# Editing a minibinder against a DUF1508 domain-containing protein

The target was a DUF1508 domain-containing protein from unclassified Candidatus Gracilibacteria, and the binder was a 63-residue minibinder. All structures and changes in binding came from computer prediction, not laboratory measurement.

Target sequence: MYKFRVSLSESKYYYFVLFSETGKVVLNSALYRTLQAVRKAMVSVKYNSSDDLKFEKIESNEKYFFTLKAGNDQIIGTSENYDSLKEVEEAIEGFKTNVGNSEVEENFSDKGWFCK

Starting design: MSEMEKIMIDLLEDFLENSKNPTRRAIAQRLLDKMKNGGKLTEREKRAMIVNFVEGPDDASQQ

Structure prediction before any mutation:
Amino acid sequence: MYKFRVSLSESKYYYFVLFSETGKVVLNSALYRTLQAVRKAMVSVKYNSSDDLKFEKIESNEKYFFTLKAGNDQIIGTSENYDSLKEVEEAIEGFKTNVGNSEVEENFSDKGWFCK
Amino acid sequence: MSEMEKIMIDLLEDFLENSKNPTRRAIAQRLLDKMKNGGKLTEREKRAMIVNFVEGPDDASQQ
Repeated sequence: MYKFRVSLSESKYYYFVLFSETGKVVLNSALYRTLQAVRKAMVSVKYNSSDDLKFEKIESNEKYFFTLKAGNDQIIGTSENYDSLKEVEEAIEGFKTNVGNSEVEENFSDKGWFCK
Repeated sequence: MSEMEKIMIDLLEDFLENSKNPTRRAIAQRLLDKMKNGGKLTEREKRAMIVNFVEGPDDASQQ
């Protein structure tokens, strides 16, 4: 089962990382100013992952990766680098197969949990 | 209810607290009521959720 992990950076930007069932990073999100913005991004990932046209495969300097776009053409997130286009294609296929049953973990402190 | 469904509900509730657009508020309320009653969104309703509340313009531009 794939898992989203939402985090808050020291600079106070929210982001998510999507992990595979084996714990590998599948997608790194953009940075968002608010929790609701990163939550919208996660909903957008699940919605757009069924559309091949939203994935773009990129080769740059012998590195291969993909991006996932929203319907408004904004990039929601970017994969890790891979060593071949075949690995990118396999990563996209695994993503499309598994993201529908993903879980969400919000990994940051706020007042309710961290009252120290 | 899944964590993603809870997130979608929270997004709709936040929209309803901050928006004055009567048409979009009506859509948000209908989707919210359905999800809170355990209903599954149809594909048309999922698209409406995405277009209006996830990938749409921000609330400041929609007064």

The starting design lay with its first and third helices against a largely helical face of the target. From helix 1, M4, I7, M8 and L11 covered a patch that included target F4, R39, M42, V43 and V104, while D10 made polar contacts with target Q36 and R39. From helix 3, I50 met target Y47, and V54 met target K40, V43 and S44. In the following loop, E55 hydrogen-bonded to target S44, N48 and the backbone of G71.

Each trial edited the working design, meaning the best so far, which changed only when a variant outperformed it. All edits were to the binder.

## Trial 1

With F53→Y + E55→K applied, predicted binding was greatly reduced. Position 53 only grazed target K40 either way. Lysine at 55 lost glutamate's hydrogen bonds, and the binder shifted. A carboxylate accepts hydrogen bonds whereas lysine's charged tip donates them, a plausible reason for the loss.

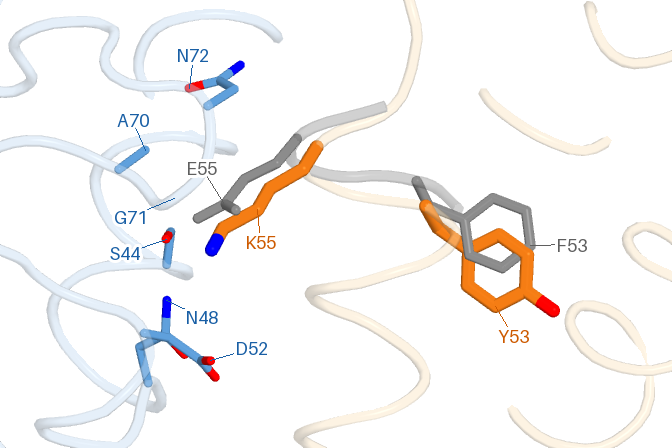
E55→K and F53→Y near target S44, N48 and G71, with old side chains gray, new ones orange and target residues blue. Only one of the repeated predictions is pictured each time, with dashes for its possible hydrogen bonds; some don't hold up in repeat predictions, and the text doesn't count them.

## Trial 2

The M4→Y + I7→K + K46→Y + V54→Q form performed far worse in prediction than the working design, and could not be placed reliably. Binder M4, I7 and V54 had all supplied nonpolar contacts, so their more polar replacements may have been costly. Lysine at 7 might also have repelled target R39.

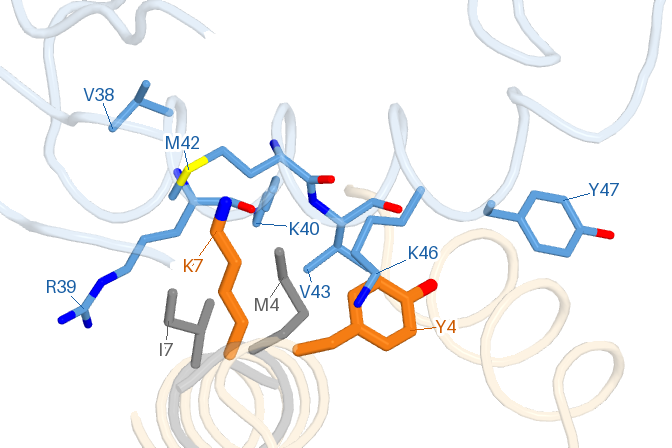
M4→Y and I7→K, laid onto the earlier pose, near target R39, V43 and K46.

## Trial 3

Of the working design and the M4→Y + I7→E variant, the better predicted binder was by far the working design. Again no dependable pose emerged. Either charge might disrupt I7's packing against target R39 and V104, but both trials included tyrosine at 4, which could equally have been responsible.

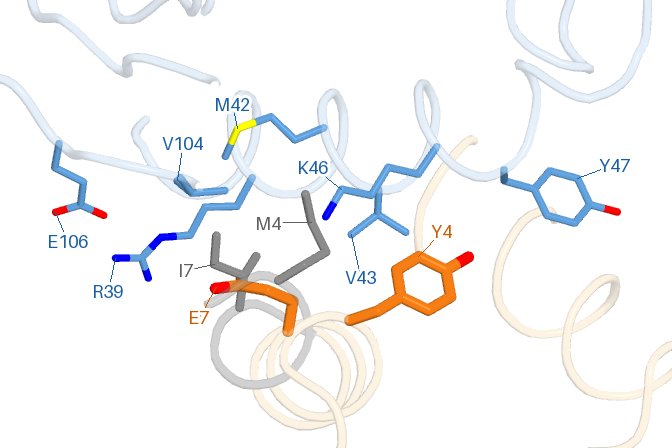
M4→Y and I7→E near target R39, V43 and V104.

## Trial 4

For D14→Q + V54→W, binding was expected to decrease sharply, and the binder's placement became uncertain. D14 had only skimmed target Q36, whereas V54 had nestled against target K40, V43 and S44. Tryptophan was probably too bulky for that space.

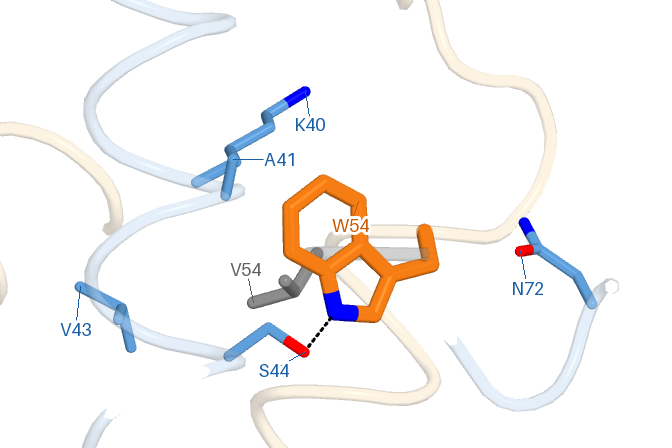
V54→W near target K40, V43 and S44.

## Trial 5

Once M4→F + S61→L was introduced, the design became a tighter predicted binder. The phenyl ring kept methionine's contacts with target F4, M42, V43 and K46, and reached target E103 and V104. Position 61 made no lasting contact before or after. Broader coverage may have helped, though neither edit was tested alone. This variant became the working design.

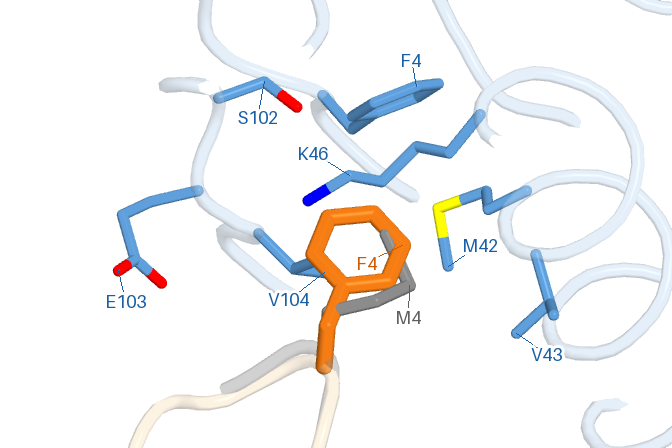
M4→F near target F4, M42, K46 and V104.

## Trial 6

With E3→P + E55→V + A60→S + Q63→V applied, modelled binding fell steeply. Valine at 55 touched target N72 but could not reproduce glutamate's side-chain hydrogen bonds, the likeliest cost. Proline at 3 still met target V104, serine at 60 reached target Y32, and position 63 remained marginal.

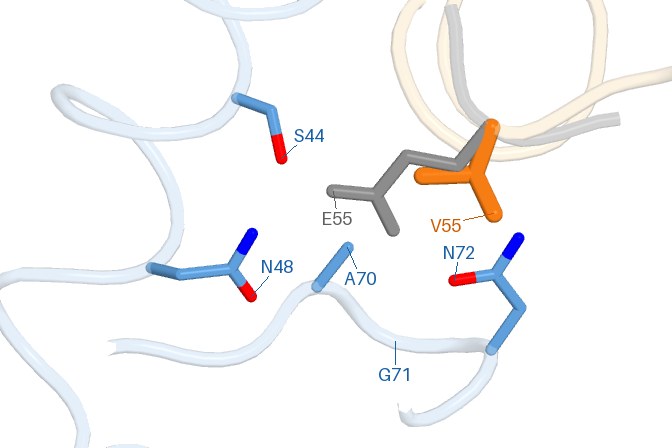
E55→V near target S44, N48 and N72.

## Trial 7

The M8→R + L11→Q form was predicted to perform far worse than the working design, with no trustworthy pose. M8 had rested on target V43, and L11 on target Q36 and K40. The edits probably spoiled a nonpolar face, since charged and polar groups are costly to bury without partners.

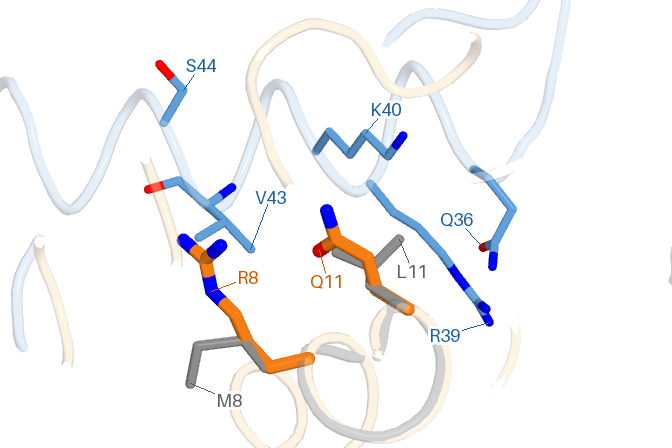
M8→R and L11→Q, laid onto the earlier pose, near target Q36, K40 and V43.

## Trial 8

Between the working design and R25→K + R47→M, the predictions favored the working design. Position 25 stayed clear of the target, and position 47 only brushed target Y47 with either side chain. The contacts did not explain the decline.

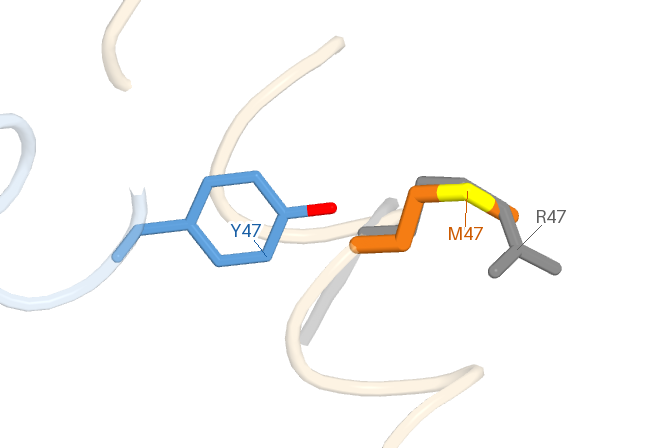
R47→M beside target Y47.

## Trial 9

With F4→W + I50→W, binding was expected to decrease greatly. Tryptophan at 4 kept most of its predecessor's contacts and hydrogen-bonded to the backbone of target S102, while position 50 still met target Y47. However, binder M8 lost target V43, and E55 stopped packing against target S44. The larger rings may have pried neighboring contacts apart.

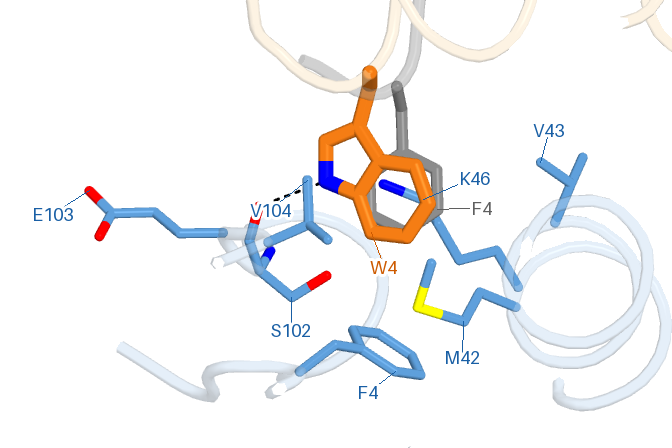
F4→W near target F4, K46 and S102.

## Trial 10

Once I50→L + A60→K was introduced, predicted binding was neither tighter nor weaker. Leucine reached target V43 and S44 as well as Y47, and position 60 stayed off the interface. The extra contact brought no net benefit, so the working design stood.

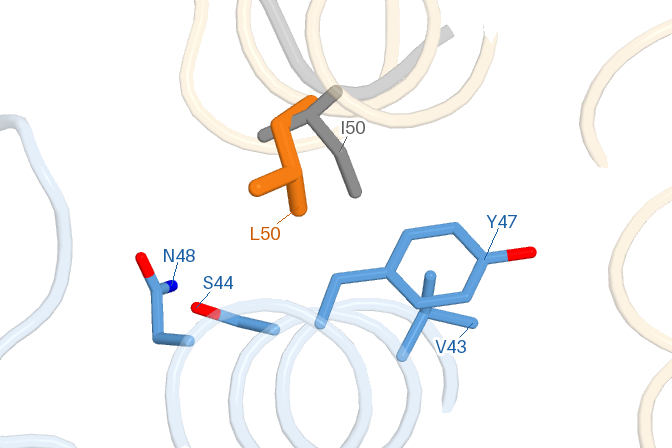
I50→L near target V43, S44 and Y47.

## Trial 11

With E55→N + Q62→P applied, computed binding was reduced. Asparagine, shorter and uncharged, lost the hydrogen bonds at 55 and only grazed target N72 as the binder moved. Position 62 gave up a faint contact with target Y32. Polarity alone was apparently insufficient at 55.

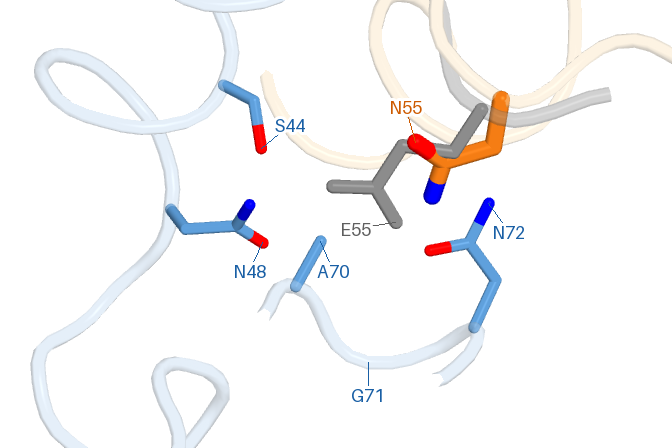
E55→N near target S44, N48 and N72.

## Trial 12

The F4→M + F53→V form performed better in prediction than the working design, and replaced it. The restored methionine covered less than phenylalanine had, meeting target F4 and K46, while position 53 still only skimmed target K40. Binder L11 now reached target R39, and I50 reached target V43, though M8 lost it. The helices may have settled more favorably; the ring at 4 was evidently dispensable.

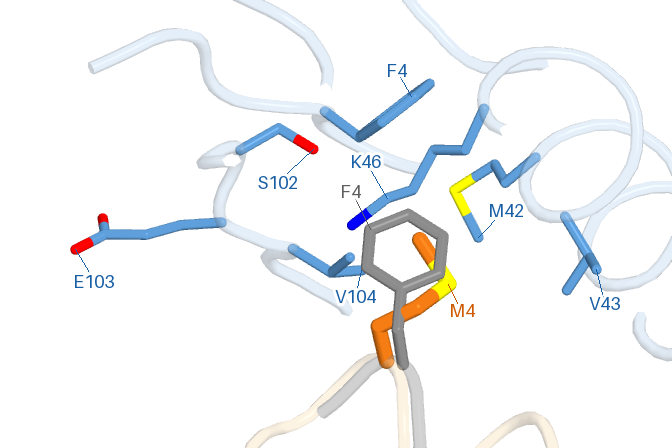
F4→M near target F4 and K46.

## Trial 13

Of the working design and L11→F + K46→H + E55→Q + D59→Q, the working design was much the better predicted binder. The variant found no reliable pose. It put a ring where L11 had fitted against target Q36, R39 and K40, neutralized E55, and removed D59's salt bridge to target K40. Any of these could have mattered.

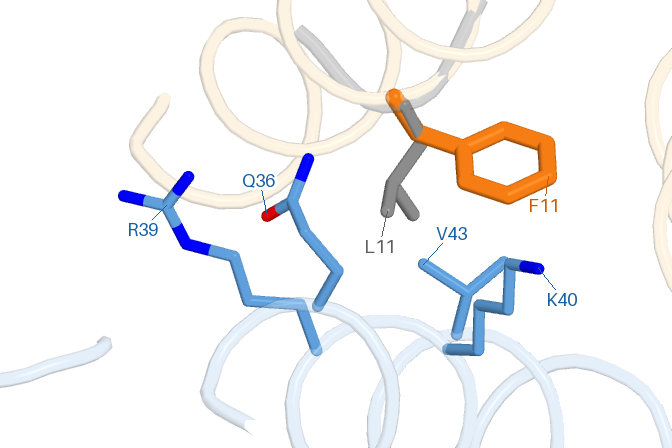
L11→F, laid onto the earlier pose, near target Q36, R39 and K40.

## Trial 14

With E3→R + R47→Q, binding was expected to stay level. Arginine at 3 leaned on target V104 and formed a salt bridge with target E106, but approached the positive target R39, so attraction and repulsion may have cancelled. Glutamine at 47 kept the contact with target Y47. Neither edit was retained.

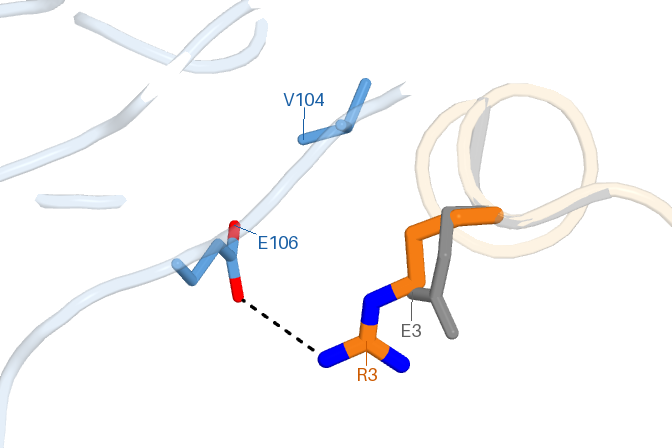
E3→R near target V104 and E106.

## Trial 15

Once E55→S + L61→F was introduced, the design became a much weaker predicted binder. Phenylalanine at 61 traded a backbone hydrogen bond to target Q74 for packing against target Y32, K40, A41 and A70. Serine at 55, probably too short, made no lasting contact. Whatever the ring contributed, it did not rescue the variant.

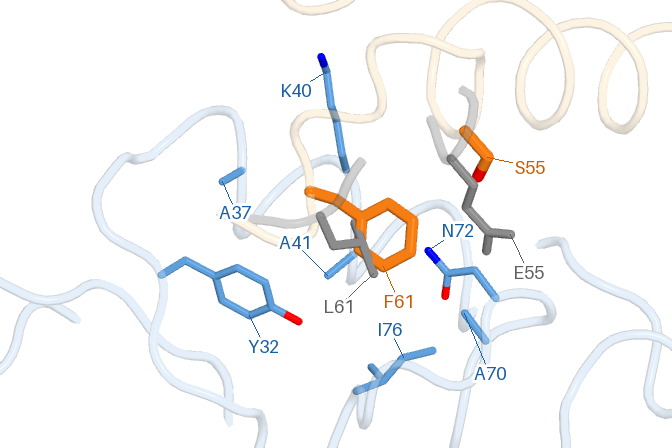
L61→F and E55→S near target Y32, K40, A41 and A70.

## Trial 16

With I50→V + Q63→E applied, predicted binding was reduced. The smaller valine kept target Y47 but lost V43. Q63 had rested against target A30 and Y32 and hydrogen-bonded to the backbone of target I75; glutamate, lacking the amide donor, did neither. Either loss might explain the decline.

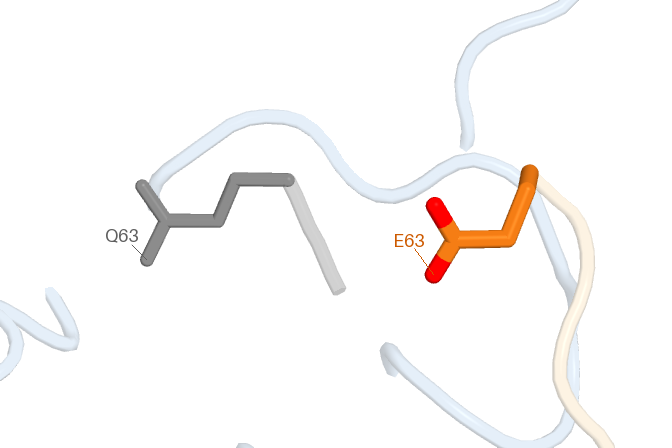
Q63→E, with the old binder laid onto the new pose and no target residue close enough to draw.

## Trial 17

The E3→D + E55→H form performed far worse in prediction than the working design. Aspartate at 3 lay against target V104. Histidine at 55 kept the hydrogen bond to target S44 and the contact with A70, but lost the bonds to N48 and G71. Preserving part of that network seemed not to suffice.

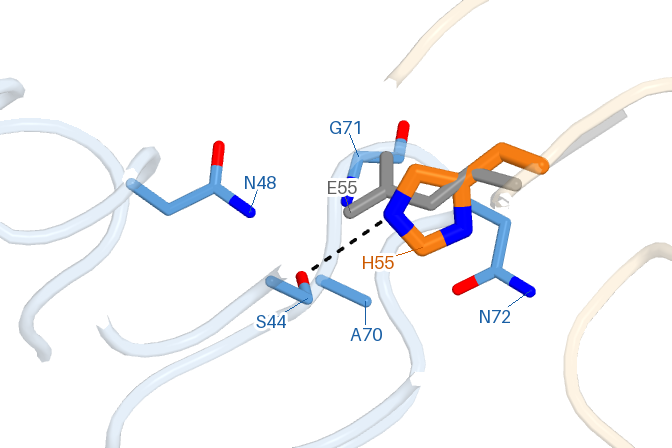
E55→H near target S44, N48 and G71.

## Trial 18

Between the working design and R47→H + E55→K, the better predicted binder was the working design. Histidine at 47 left target Y47 and only brushed target D52, while lysine at 55 found no stable partner. As in trial 1, the binder moved, suggesting that E55 helped hold it in register.

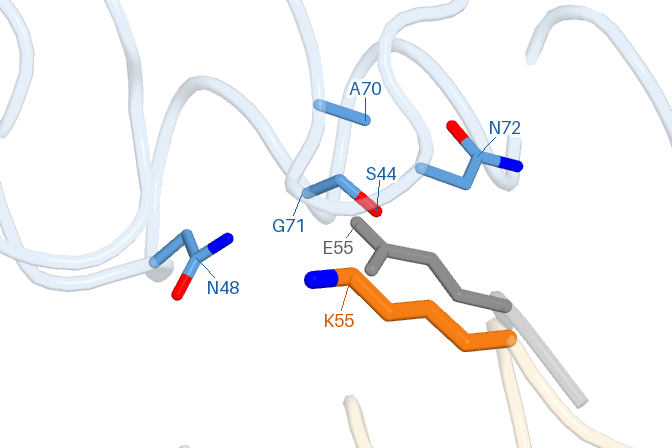
E55→K near target S44, N48 and G71.

## Trial 19

With E3→R + D10→S + P22→E + L61→M, binding was expected to increase, and all these edits were kept. Arginine at 3 again paired with target E106 while lying near target R39. Serine at 10 kept the hydrogen bond to target Q36 but gave up the salt bridge to R39, and position 22 stayed off the interface. Methionine at 61 retained the backbone bond to target Q74 and added packing against target Y32, K40, A41 and S44. That flexible, nonpolar side chain was a plausible source of the gain, although it was never isolated.

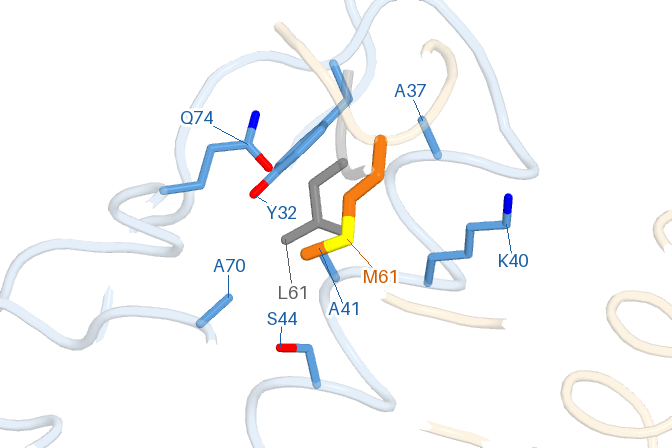
L61→M near target Y32, K40, A41, S44 and Q74.

## The final design

The variant from trial 19 was the best overall: MSRMEKIMISLLEDFLENSKNETRRAIAQRLLDKMKNGGKLTEREKRAMIVNVVEGPDDAMQQ

It differed from the start by E3→R + D10→S + P22→E + F53→V + S61→M. Its predicted binding was far better, and its interface was modelled with confidence.

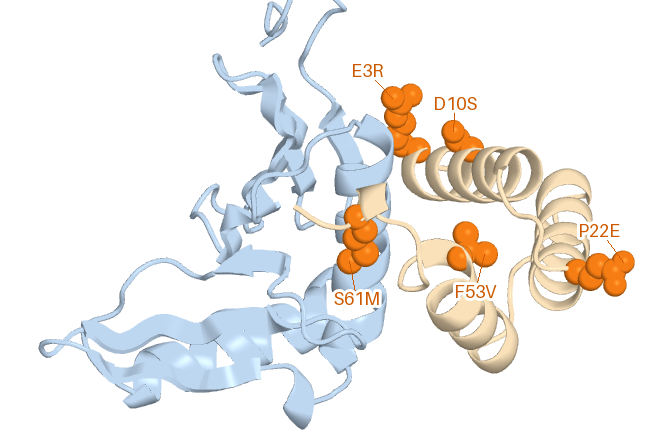
The final complex, with the target pale blue, the binder pale orange and side chains that differ from the start as orange spheres.

## What this target wants

Edits always came in groups, so preferences at single positions were inferences. The predictions favored a nonpolar face of moderately sized side chains: binder M4, I7 and L11 against target F4, V104, R39 and K40, with I50 and V54 around target V43 and Y47. Phenylalanine at 4 and leucine at 50 were tolerated. Variants that put tryptophan or charge into this face fared far worse.

The clearest preference was for glutamate at binder position 55, hydrogen-bonding to target S44, N48 and G71. Every variant that replaced it was predicted to bind more weakly, whatever the substitute.

Around that core, the predictions favored a design with methionine at 61 against target Y32 and A41, glutamine at 63 bonded to the backbone of target I75, and a hydrogen-bonding residue at 10 facing target Q36. They argued against crowding the nonpolar face or giving up E55 in exchange for contacts elsewhere.